# Reshaping an antibody Fv against a thioredoxin family protein

The target was a thioredoxin family protein from the Terrabacteria group: MDVLLLTQNDCGFCTQAKELLARLSGEYGFSVSTLDLNSTGGQALAMCGGVLFPPGIFLDGEPFSYGRPSERKLRREIERRLRSVQGDAHAIP

The starting Fv, numbered sequentially along each of VH and VL, was: VH: EVQLVESGGGLVQPGGSLRLSCAASGFTYDDYLMNWVRQAPGKGLEWVSYISNYGNYKYYADSVKGRFTISRDNAKNSLYLQMNSLRAEDTAVYYCARVDLEPDEVGGVNYKYYWGQGTLVTVSS VL: DIVMTQSPLSLPVTPGEPASISCRSSQSLFVGKIFNVLDWYLQKPGQSPQLLIYLASNRASGVPDRFSGSGSGTDFTLKISRVEAEDVGVYYCMQIQGPYTFGQGTRLEIK

Folding the sequences together gives this model.
Amino acid sequence: MDVLLLTQNDCGFCTQAKELLARLSGEYGFSVSTLDLNSTGGQALAMCGGVLFPPGIFLDGEPFSYGRPSERKLRREIERRLRSVQGDAHAIP
Amino acid sequence: EVQLVESGGGLVQPGGSLRLSCAASGFTYDDYLMNWVRQAPGKGLEWVSYISNYGNYKYYADSVKGRFTISRDNAKNSLYLQMNSLRAEDTAVYYCARVDLEPDEVGGVNYKYYWGQGTLVTVSS
Amino acid sequence: DIVMTQSPLSLPVTPGEPASISCRSSQSLFVGKIFNVLDWYLQKPGQSPQLLIYLASNRASGVPDRFSGSGSGTDFTLKISRVEAEDVGVYYCMQIQGPYTFGQGTRLEIK
Repeated sequence: MDVLLLTQNDCGFCTQAKELLARLSGEYGFSVSTLDLNSTGGQALAMCGGVLFPPGIFLDGEPFSYGRPSERKLRREIERRLRSVQGDAHAIP
Repeated sequence: EVQLVESGGGLVQPGGSLRLSCAASGFTYDDYLMNWVRQAPGKGLEWVSYISNYGNYKYYADSVKGRFTISRDNAKNSLYLQMNSLRAEDTAVYYCARVDLEPDEVGGVNYKYYWGQGTLVTVSS
Repeated sequence: DIVMTQSPLSLPVTPGEPASISCRSSQSLFVGKIFNVLDWYLQKPGQSPQLLIYLASNRASGVPDRFSGSGSGTDFTLKISRVEAEDVGVYYCMQIQGPYTFGQGTRLEIK
């Protein structure tokens, strides 16, 4: 599972999201990359992903959240996706 | 019509300072990130810096960090580059540029660049 | 900073023949499993740069069909199916993840 954090400097929620994702990355073993919201690439991703305020969080390329991070919501979704991957290995035909 | 006009270039000694300006017209200036890009004579393009719509966010190439400061005055539709501790390798034509991102009709992103004509900075003894 | 490396740096071509320019990045530009944040520019003699290809493979408005971009991750290619005299200039790849960096440029010339 790949997580992308759309971030900018001087952003309190972005700092919170970075710290949260670092902890969860260690716990669940996913990768985290960052992209500056104010880069052309970051602006393109924000537009396509509907990110109105930093930070943006994308899980395997799908927009998940923007603005204030929620550890509860993020844990729930990460666990759901990890179960789905395991379930896809045993998927019903 | 979109116009970007750079000014303030000239000859300066190493270690000196210079302030570049870019006057913007033909659009709502506050809506756009702005960039400085430079090109040394006979050389390739080098991105220098960009600044967010409201000036809260500033980014610099490693080659200029700590020496150059980007700023904007949205009331005057102006972009600035304060260049301190100038070196011979800073000799270049400096362009200001606006990057537009728009939704495209196929569900992606489309974008345009608008460039000024450039202003020459020469750093020489 | 992300280092962008172009090859070749000089590209003499006969009109009507294809041309291909390679660009490699020091780290992956495939962000969020959505975009390759890589643009291609052409700077014609005496002009400001113009966007040719955005996000690795999309032609900018008004760019002829003979231009195409491909690649993903760290390896990207700009192709011109049939070079015309108006294609002369210097081609740059640019990563737009930020802080932005350009390749060294590829000078395309008619021989």

All structures and binding effects here were computed rather than measured, and they may be mistaken.

## CDR-H3, CDR-L1 and their neighbours around the target helix

The first candidate carried VH Glu102Phe, which probably left the Fv binding more tightly, according to the prediction. The starting design could not be placed reliably on the target, whereas this one could, with VH Phe102 just grazing target Met47. So slight a contact hardly explained the gain, though removing a charge beside a nonpolar side chain may have helped. This candidate became the parent, the design on which further substitutions were made until another bettered it.

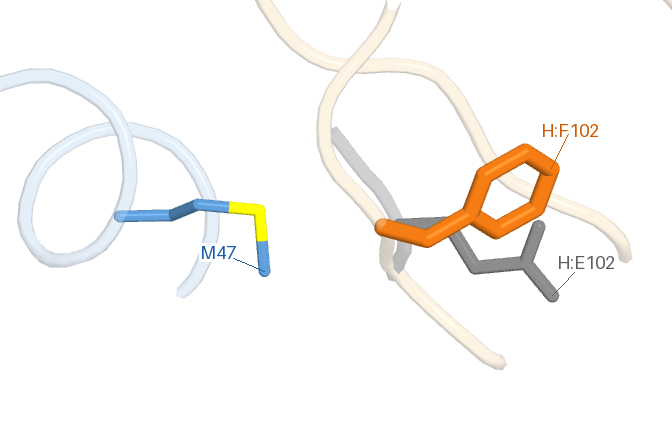
VH Glu102Phe beside target Met47, with the old side chain in gray, the new one in orange and the target in blue. Here and below, any dashes link polar atoms that lie close in one sampled model; the text goes by what most predictions agree on, which may be fewer bonds.

With VL Ile34Leu and VL Phe35Glu, the Fv was predicted to bind worse. VL Leu34 kept the isoleucine's contacts with target Leu45, Phe58 and Gly61. VL Phe35, however, had covered target Ala44, Leu45 and Cys48, and the glutamate reached only target Leu45. A carboxylate is costly to bury against such a nonpolar helix face, which made it the likelier cause. Neither substitution was kept.

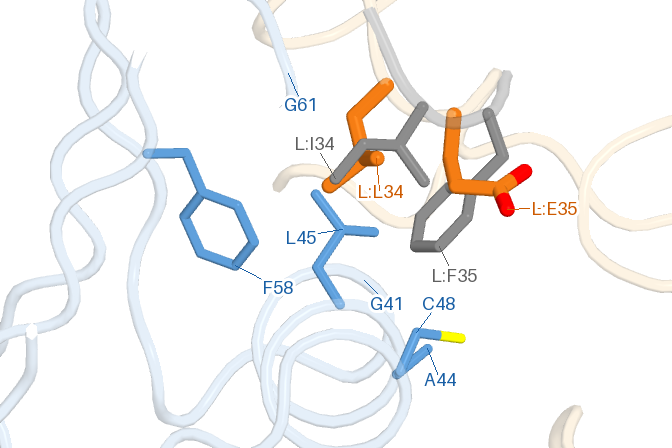
VL Ile34Leu and VL Phe35Glu with target Ala44, Leu45, Cys48, Phe58 and Gly61.

The VH Leu33Ile and VH Tyr50Pro candidate looked, as modelled, like a worse binder than the parent and was dropped. VH Leu33 had rested against target Asn38 and Gln43, while VH Tyr50 had hydrogen-bonded to target Asp36 and leaned on target Asn38. No dependable complex emerged afterwards. Proline could not supply that hydrogen bond and may also have distorted its strand.

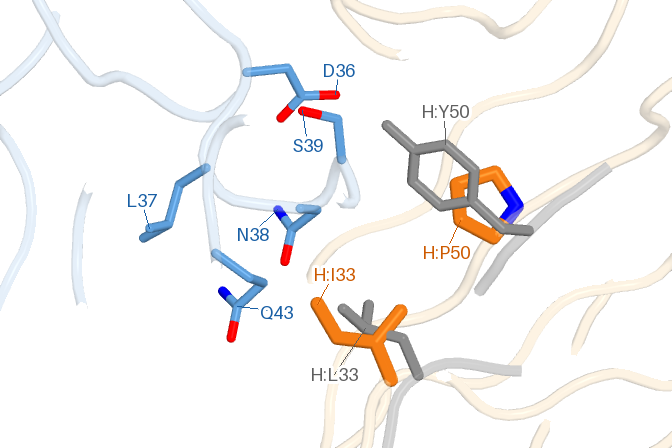
VH Leu33Ile and VH Tyr50Pro with target Asp36, Asn38, Ser39 and Gln43.

Together, VH Gly108Trp, VH Val109Gly, VL Gly32Asn and VL Gly98Leu probably loosened the predicted binding, so the parent stayed. VH Val109 had covered target Ala44, Met47 and Cys48, a job for which glycine has no side chain. VL Gly32 had made a backbone hydrogen bond with target Gly61, and VH Gly108 and VL Gly98 had skimmed target Cys48 and Ser39, respectively. Crowding at the former glycines was plausible, but the new placement was too uncertain to show it.

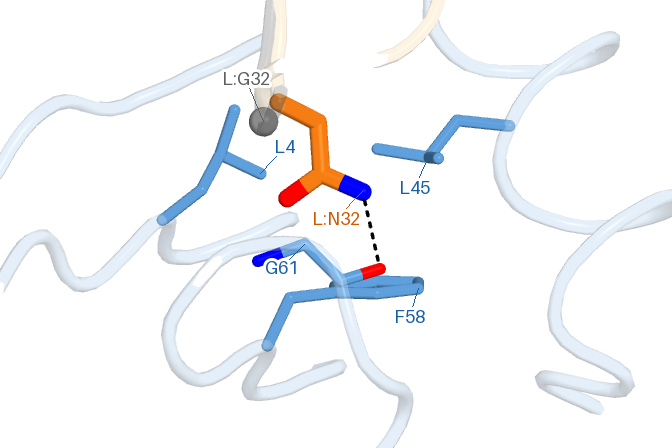
VL Gly32Asn with target Leu4, Leu45, Phe58 and Gly61.

With VL Gly32Ala and VL Phe35Leu, the Fv was expected to bind better. VL Ala32 preserved the backbone hydrogen bond with target Gly61 and added packing against target Leu4 and Leu45, while VL Leu35 still covered target Ala44, Leu45 and Cys48. Elsewhere, VH Tyr50 gained contact with target Ser39 and VL Leu55 with target Ala44, although VL Val31 drew back from target Leu4. The alanine's methyl group may have filled a small nonpolar gap, but neither substitution was tested alone. Both were carried forward.

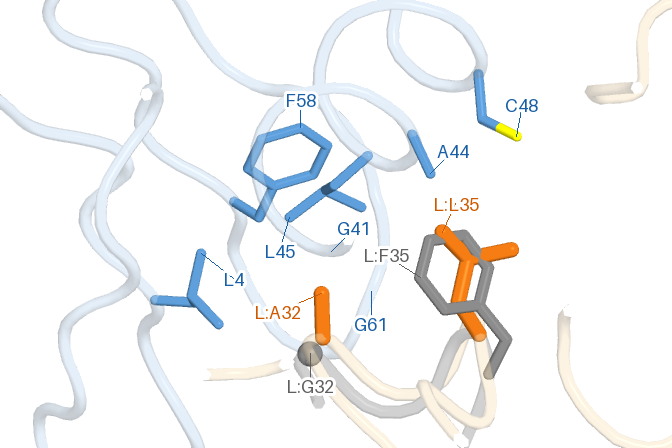
VL Gly32Ala and VL Phe35Leu with target Leu4, Ala44, Leu45, Cys48 and Gly61.

## CDR-L3 and the loops surrounding target Ser39 and Thr40

The candidate combining VH Val99Glu, VH Leu101Tyr, VL Ala32Ile and VL Tyr100Gln looked like a far worse binder in the prediction, and was discarded. In the parent, VL Tyr100 lay against target Ser39 and hydrogen-bonded to both the backbone and side chain of target Thr40, which VH Val99 only brushed. VH Leu101 sat on target Gln43 and Ala44. The candidate found no convincing fit, perhaps because it lost the tyrosine while adding bulk at VH 101 and VL 32.

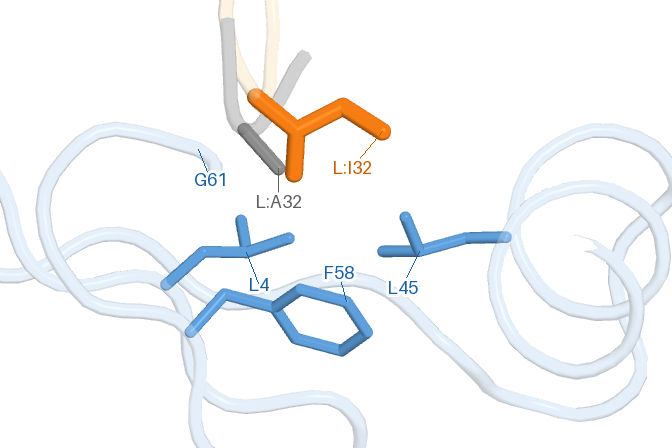
VL Ala32Ile with target Leu4, Leu45, Phe58 and Gly61.

VH Leu33Met, VL Ile96Leu and VL Tyr100Asn probably left the modelled binding much weaker, and none was retained. VL Ile96 had nestled against target Thr40 and Gly41, with a backbone hydrogen bond to the latter. The new contacts could not be trusted, but asparagine was presumably too short to stand in for the tyrosine at the start of the target helix.

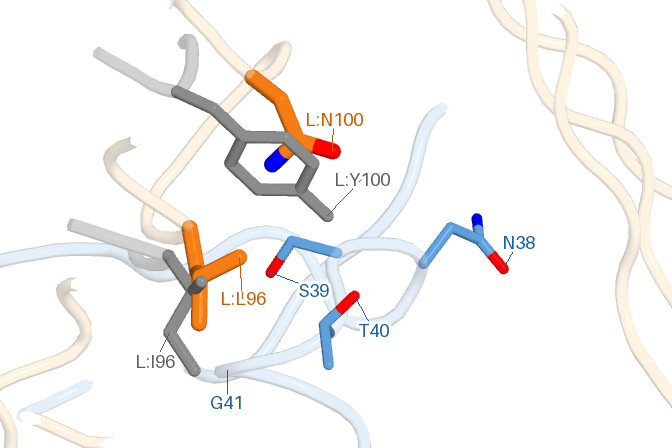
VL Ile96Leu and VL Tyr100Asn with target Asn38, Ser39, Thr40 and Gly41.

Given VH Tyr50Glu, VH Pro103Arg, VH Val109Ile and VL Tyr100Lys, the Fv was predicted to bind far worse. VH Glu50 and VL Lys100 each hydrogen-bonded to target Thr40, but the tyrosines' packing on target Asn38 and Ser39 was gone, as were their bonds to target Asp36 and the target Thr40 backbone. VH Ile109 lost target Ala44, while VH Arg103 added a bond to the backbone of target Met47. Polar contacts from flexible side chains apparently could not make up for well-seated rings, and the parent stood.

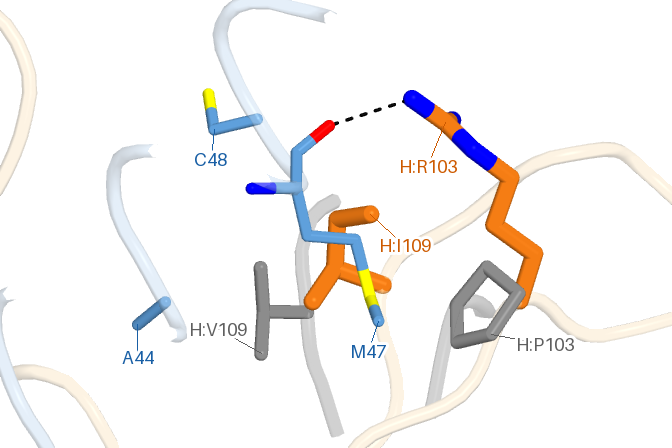
VH Pro103Arg and VH Val109Ile with target Ala44, Met47 and Cys48.

## CDR-H2 and CDR-L1 on the flanks of the site

The VH Ser52Glu, VH Val99Leu, VH Gly107Arg and VL Ile34Leu candidate looked like a much poorer binder by computation and was set aside. The original VH residues had only lightly touched target Asn38, Thr40 and Cys48, respectively, and VL Ile34 had lain on target Leu45 and Gly61. Larger or charged groups may not have fitted, but with no reliable structure the cause remained open.

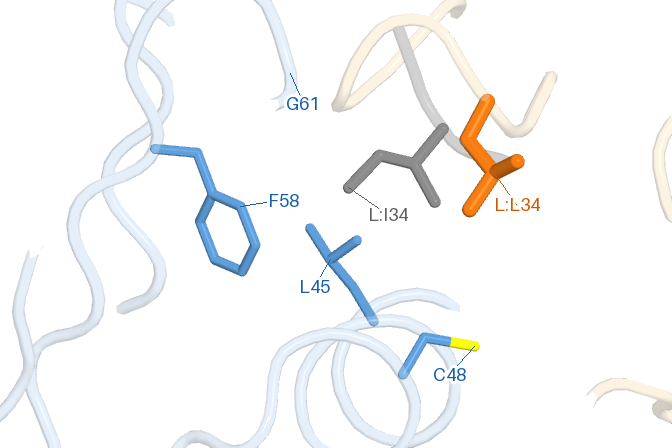
VL Ile34Leu with target Leu45, Cys48, Phe58 and Gly61.

VH Tyr57Arg, VL Ala32Met and VL Tyr100Phe probably weakened the predicted binding greatly, and were not kept. VH Tyr57 had spread across target Gln8, Asn9 and Asn38. Phenylalanine at VL 100 retained a ring but lacked the hydroxyl for bonding to target Thr40, and methionine at VL 32 needed much more room than alanine. Any of these could have mattered, since the Fv no longer settled into a clear orientation.

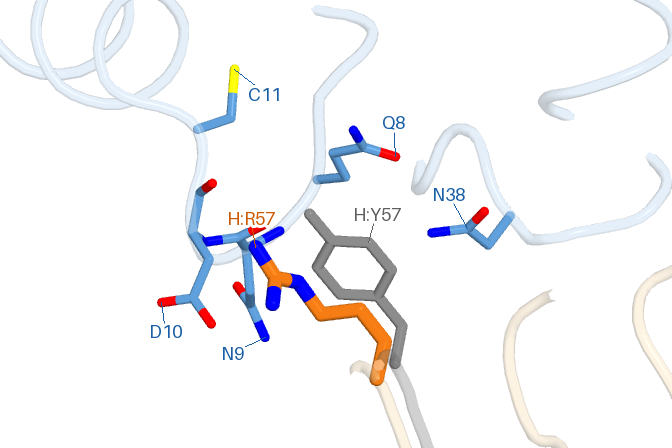
VH Tyr57Arg, laid onto the parent's pose, with target Gln8, Asn9, Asp10 and Asn38.

With VH Tyr59Trp and VH Tyr111Arg, the Fv was expected to bind far worse, so the parent remained. VH Tyr59 had both packed against and hydrogen-bonded to target Asp36 and Asn38, and VH Tyr111 had rested on target Thr40. The new arrangement was unresolved. Tryptophan likely could not reproduce the hydroxyl's geometry, and arginine may have brought an unpaired charge into the interface.

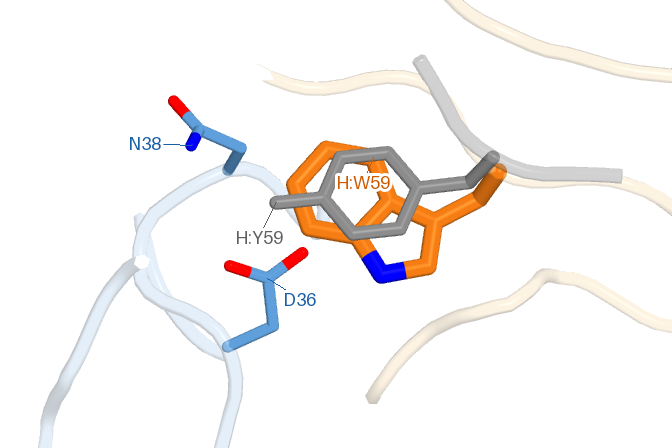
VH Tyr59Trp, laid onto the parent's pose, with target Asp36 and Asn38.

The VL Val31Phe, VL Leu35Met and VL Tyr100Thr candidate looked far weaker than the parent in modelled binding and was rejected. VL Val31 had just reached target Leu4 and Leu35, while VL Leu35 had covered the nonpolar helix face. No credible complex was available for comparison, though loss of the tyrosine's hold on target Ser39 and Thr40 was again a reasonable suspect.

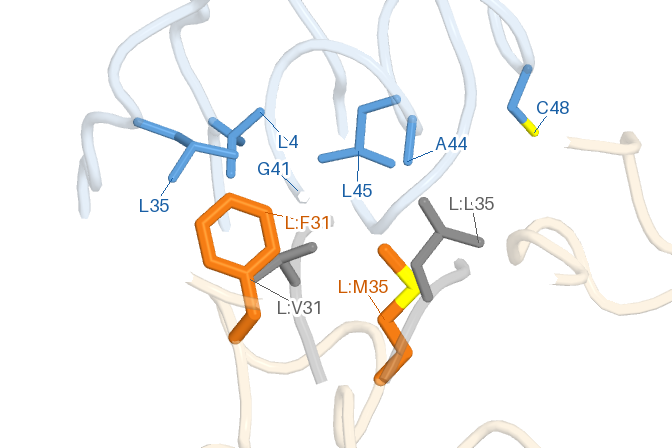
VL Val31Phe and VL Leu35Met with target Leu4, Leu35, Ala44, Leu45 and Cys48.

VH Tyr50Asn and VH Tyr57Ser probably left the Fv binding less tightly, as computed. VH Asn50 hydrogen-bonded to the backbone of target Asn38. VH Ser57 bonded to the backbone of target Asn9 and, through its own backbone, to target Asn38, while VH Tyr59 gained a bond to target Asn9. Yet the replaced rings' packing disappeared, along with the bond from VH 50 to target Asp36. Exposed hydrogen bonds compete with water, so the new ones may have been poor compensation. The parent was retained.

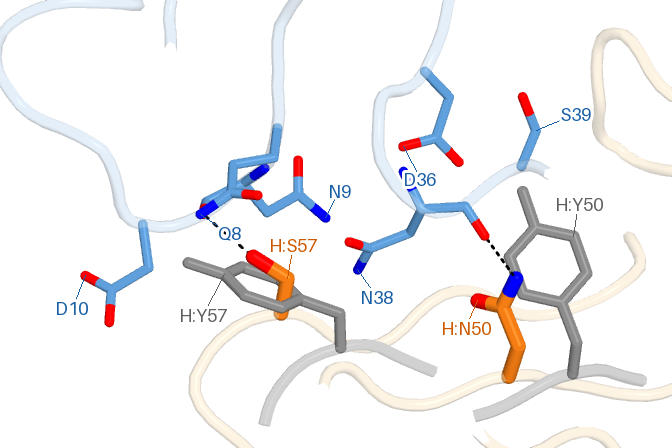
VH Tyr50Asn and VH Tyr57Ser with target Gln8, Asn9, Asp36, Asn38 and Ser39.

## The rim and the centre of the interface

With VH Asp31Asn, VH Leu33Ile, VH Pro103Lys and VL Gln97Met, the Fv was predicted to bind better. VH Lys103 kept the proline's contact with target Met47 and added a hydrogen bond to its backbone, plausibly because carbonyls near a helix end are free to accept one. VH Ile33 still met target Asn38 and Gln43, and VH 31 had no lasting contact before or after. VL Met97 kept the backbone bond to target Ser39 and offered target Leu35 a less polar neighbour. The credit could not be divided, and all four entered the new parent.

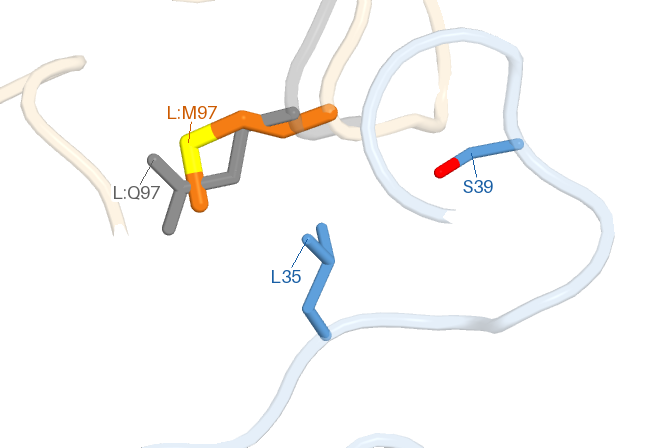
VL Gln97Met with target Leu35 and Ser39.

The VL Ala32Pro candidate looked like a worse binder than this parent in the prediction. The alanine had by then been tucked against target Leu4, Leu45 and Phe58, whereas proline merely skirted target Asp2, Asp60 and Gly61. VL Lys33 lost its salt bridge with target Asp2, and VL Val31 moved from target Leu35 to target Leu45. Proline's constrained backbone seemed to have reshaped the loop, and the alanine stayed.

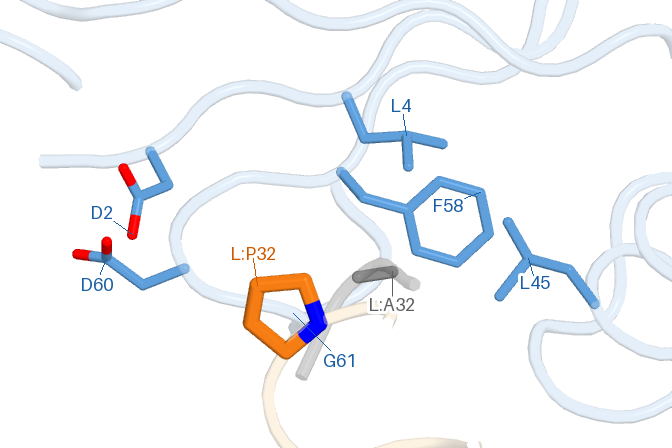
VL Ala32Pro with target Asp2, Leu4, Leu45, Phe58, Asp60 and Gly61.

VH Tyr54Arg probably left the predicted binding about as tight as before. Neither side chain made a persistent contact with the target, which likely explained why so large a chemical change mattered so little. It was not adopted.

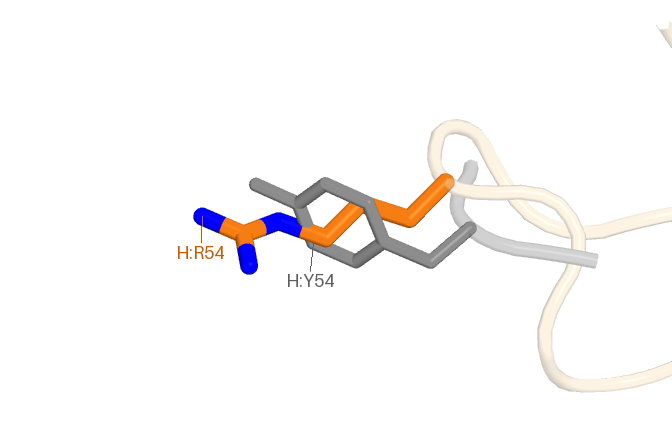
VH Tyr54Arg, with no target residue near enough to be drawn.

Given VH Val99Pro, VL Leu55Asp, VL Gly98Ser and VL Tyr100Asp, the Fv was expected to bind far worse, and the parent was kept. Aspartates replaced both the leucine on target Ala44 and the tyrosine on target Ser39 and Thr40, while the other two positions had made only glancing contact. Short, charged side chains seemed ill suited to those packing roles, although the candidate could not be positioned well enough to check.

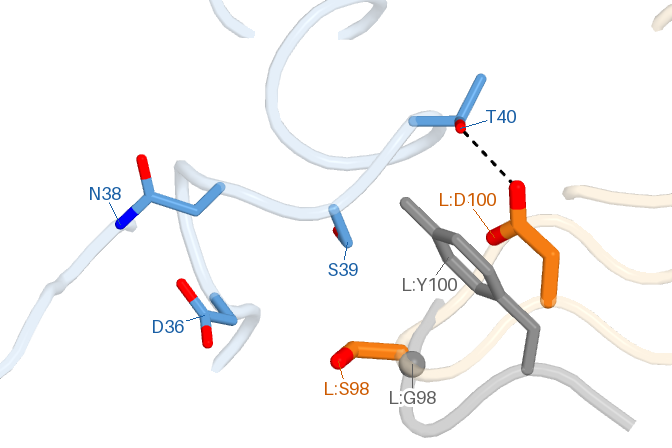
VL Gly98Ser and VL Tyr100Asp with target Asp36, Asn38, Ser39 and Thr40.

The VH Ser52Thr, VH Tyr113Val and VL Ile96Val candidate looked, as modelled, like a better binder than the parent. VH Thr52 packed against target Asn38, which the serine had only grazed, and VH Val113 gave up a faint contact with target Thr40. VL Val96 still lay on target Thr40 and kept its backbone bond with target Gly41, though it no longer packed there. VH Ile33 lost target Asn38 and Gln43, and VH Tyr50 lost its bond to target Asp36. Threonine's extra methyl may have helped, but these mixed changes did not fully explain the gain. All three substitutions were kept.

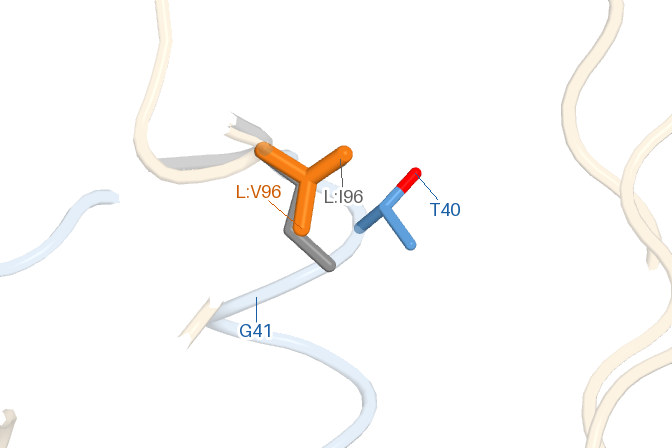
VL Ile96Val with target Thr40 and Gly41.

## The interface as a whole

That candidate was the best overall and was predicted to bind far better than the start. It carried Asp31Asn, Leu33Ile, Ser52Thr, Glu102Phe, Pro103Lys and Tyr113Val in VH, and Gly32Ala, Phe35Leu, Ile96Val and Gln97Met in VL.

Its sequence was: VH: EVQLVESGGGLVQPGGSLRLSCAASGFTYDNYIMNWVRQAPGKGLEWVSYITNYGNYKYYADSVKGRFTISRDNAKNSLYLQMNSLRAEDTAVYYCARVDLFKDEVGGVNYKVYWGQGTLVTVSS VL: DIVMTQSPLSLPVTPGEPASISCRSSQSLFVAKILNVLDWYLQKPGQSPQLLIYLASNRASGVPDRFSGSGSGTDFTLKISRVEAEDVGVYYCMQVMGPYTFGQGTRLEIK

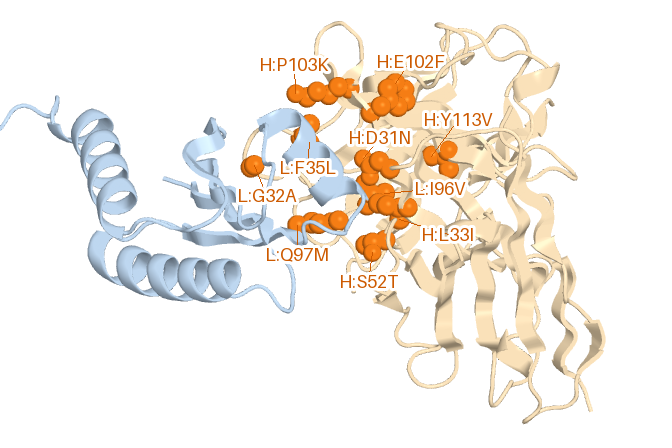
The final complex, with the target in pale blue, the Fv in pale orange and the side chains that differ from the start as orange spheres.

Against the target's polar stretch from Asp36 to Thr40, and its nearby Gln8 and Asn9, the predictions favored tyrosines, which can pack and hydrogen-bond at once. These stood at VH 50, 57, 59 and 111 and at VL 100. Every candidate that replaced VL Tyr100 fared far worse, although none of these tyrosines was changed alone. VH Thr52 and the backbone bonds of VL Val96 and VL Met97 completed this region.

Against target Ala44, Leu45, Met47 and Cys48, and the adjoining target Leu4 and Phe58, the predictions favored nonpolar side chains of modest size: VL Ala32, VL Ile34, VL Leu35, VL Leu55, VH Leu101 and VH Val109. They also preferred phenylalanine to glutamate at VH 102, the only gain traced to a single substitution. Charge was accommodated at the rim, where VL Lys33 paired with target Asp2 and VH Lys103 reached the backbone of target Met47.

The predictions argued against proline at VL 32 and, less directly because other substitutions came along, against bulky residues there, acidic groups on the nonpolar helix face, and trading the contacting tyrosines for small or flexible polar side chains.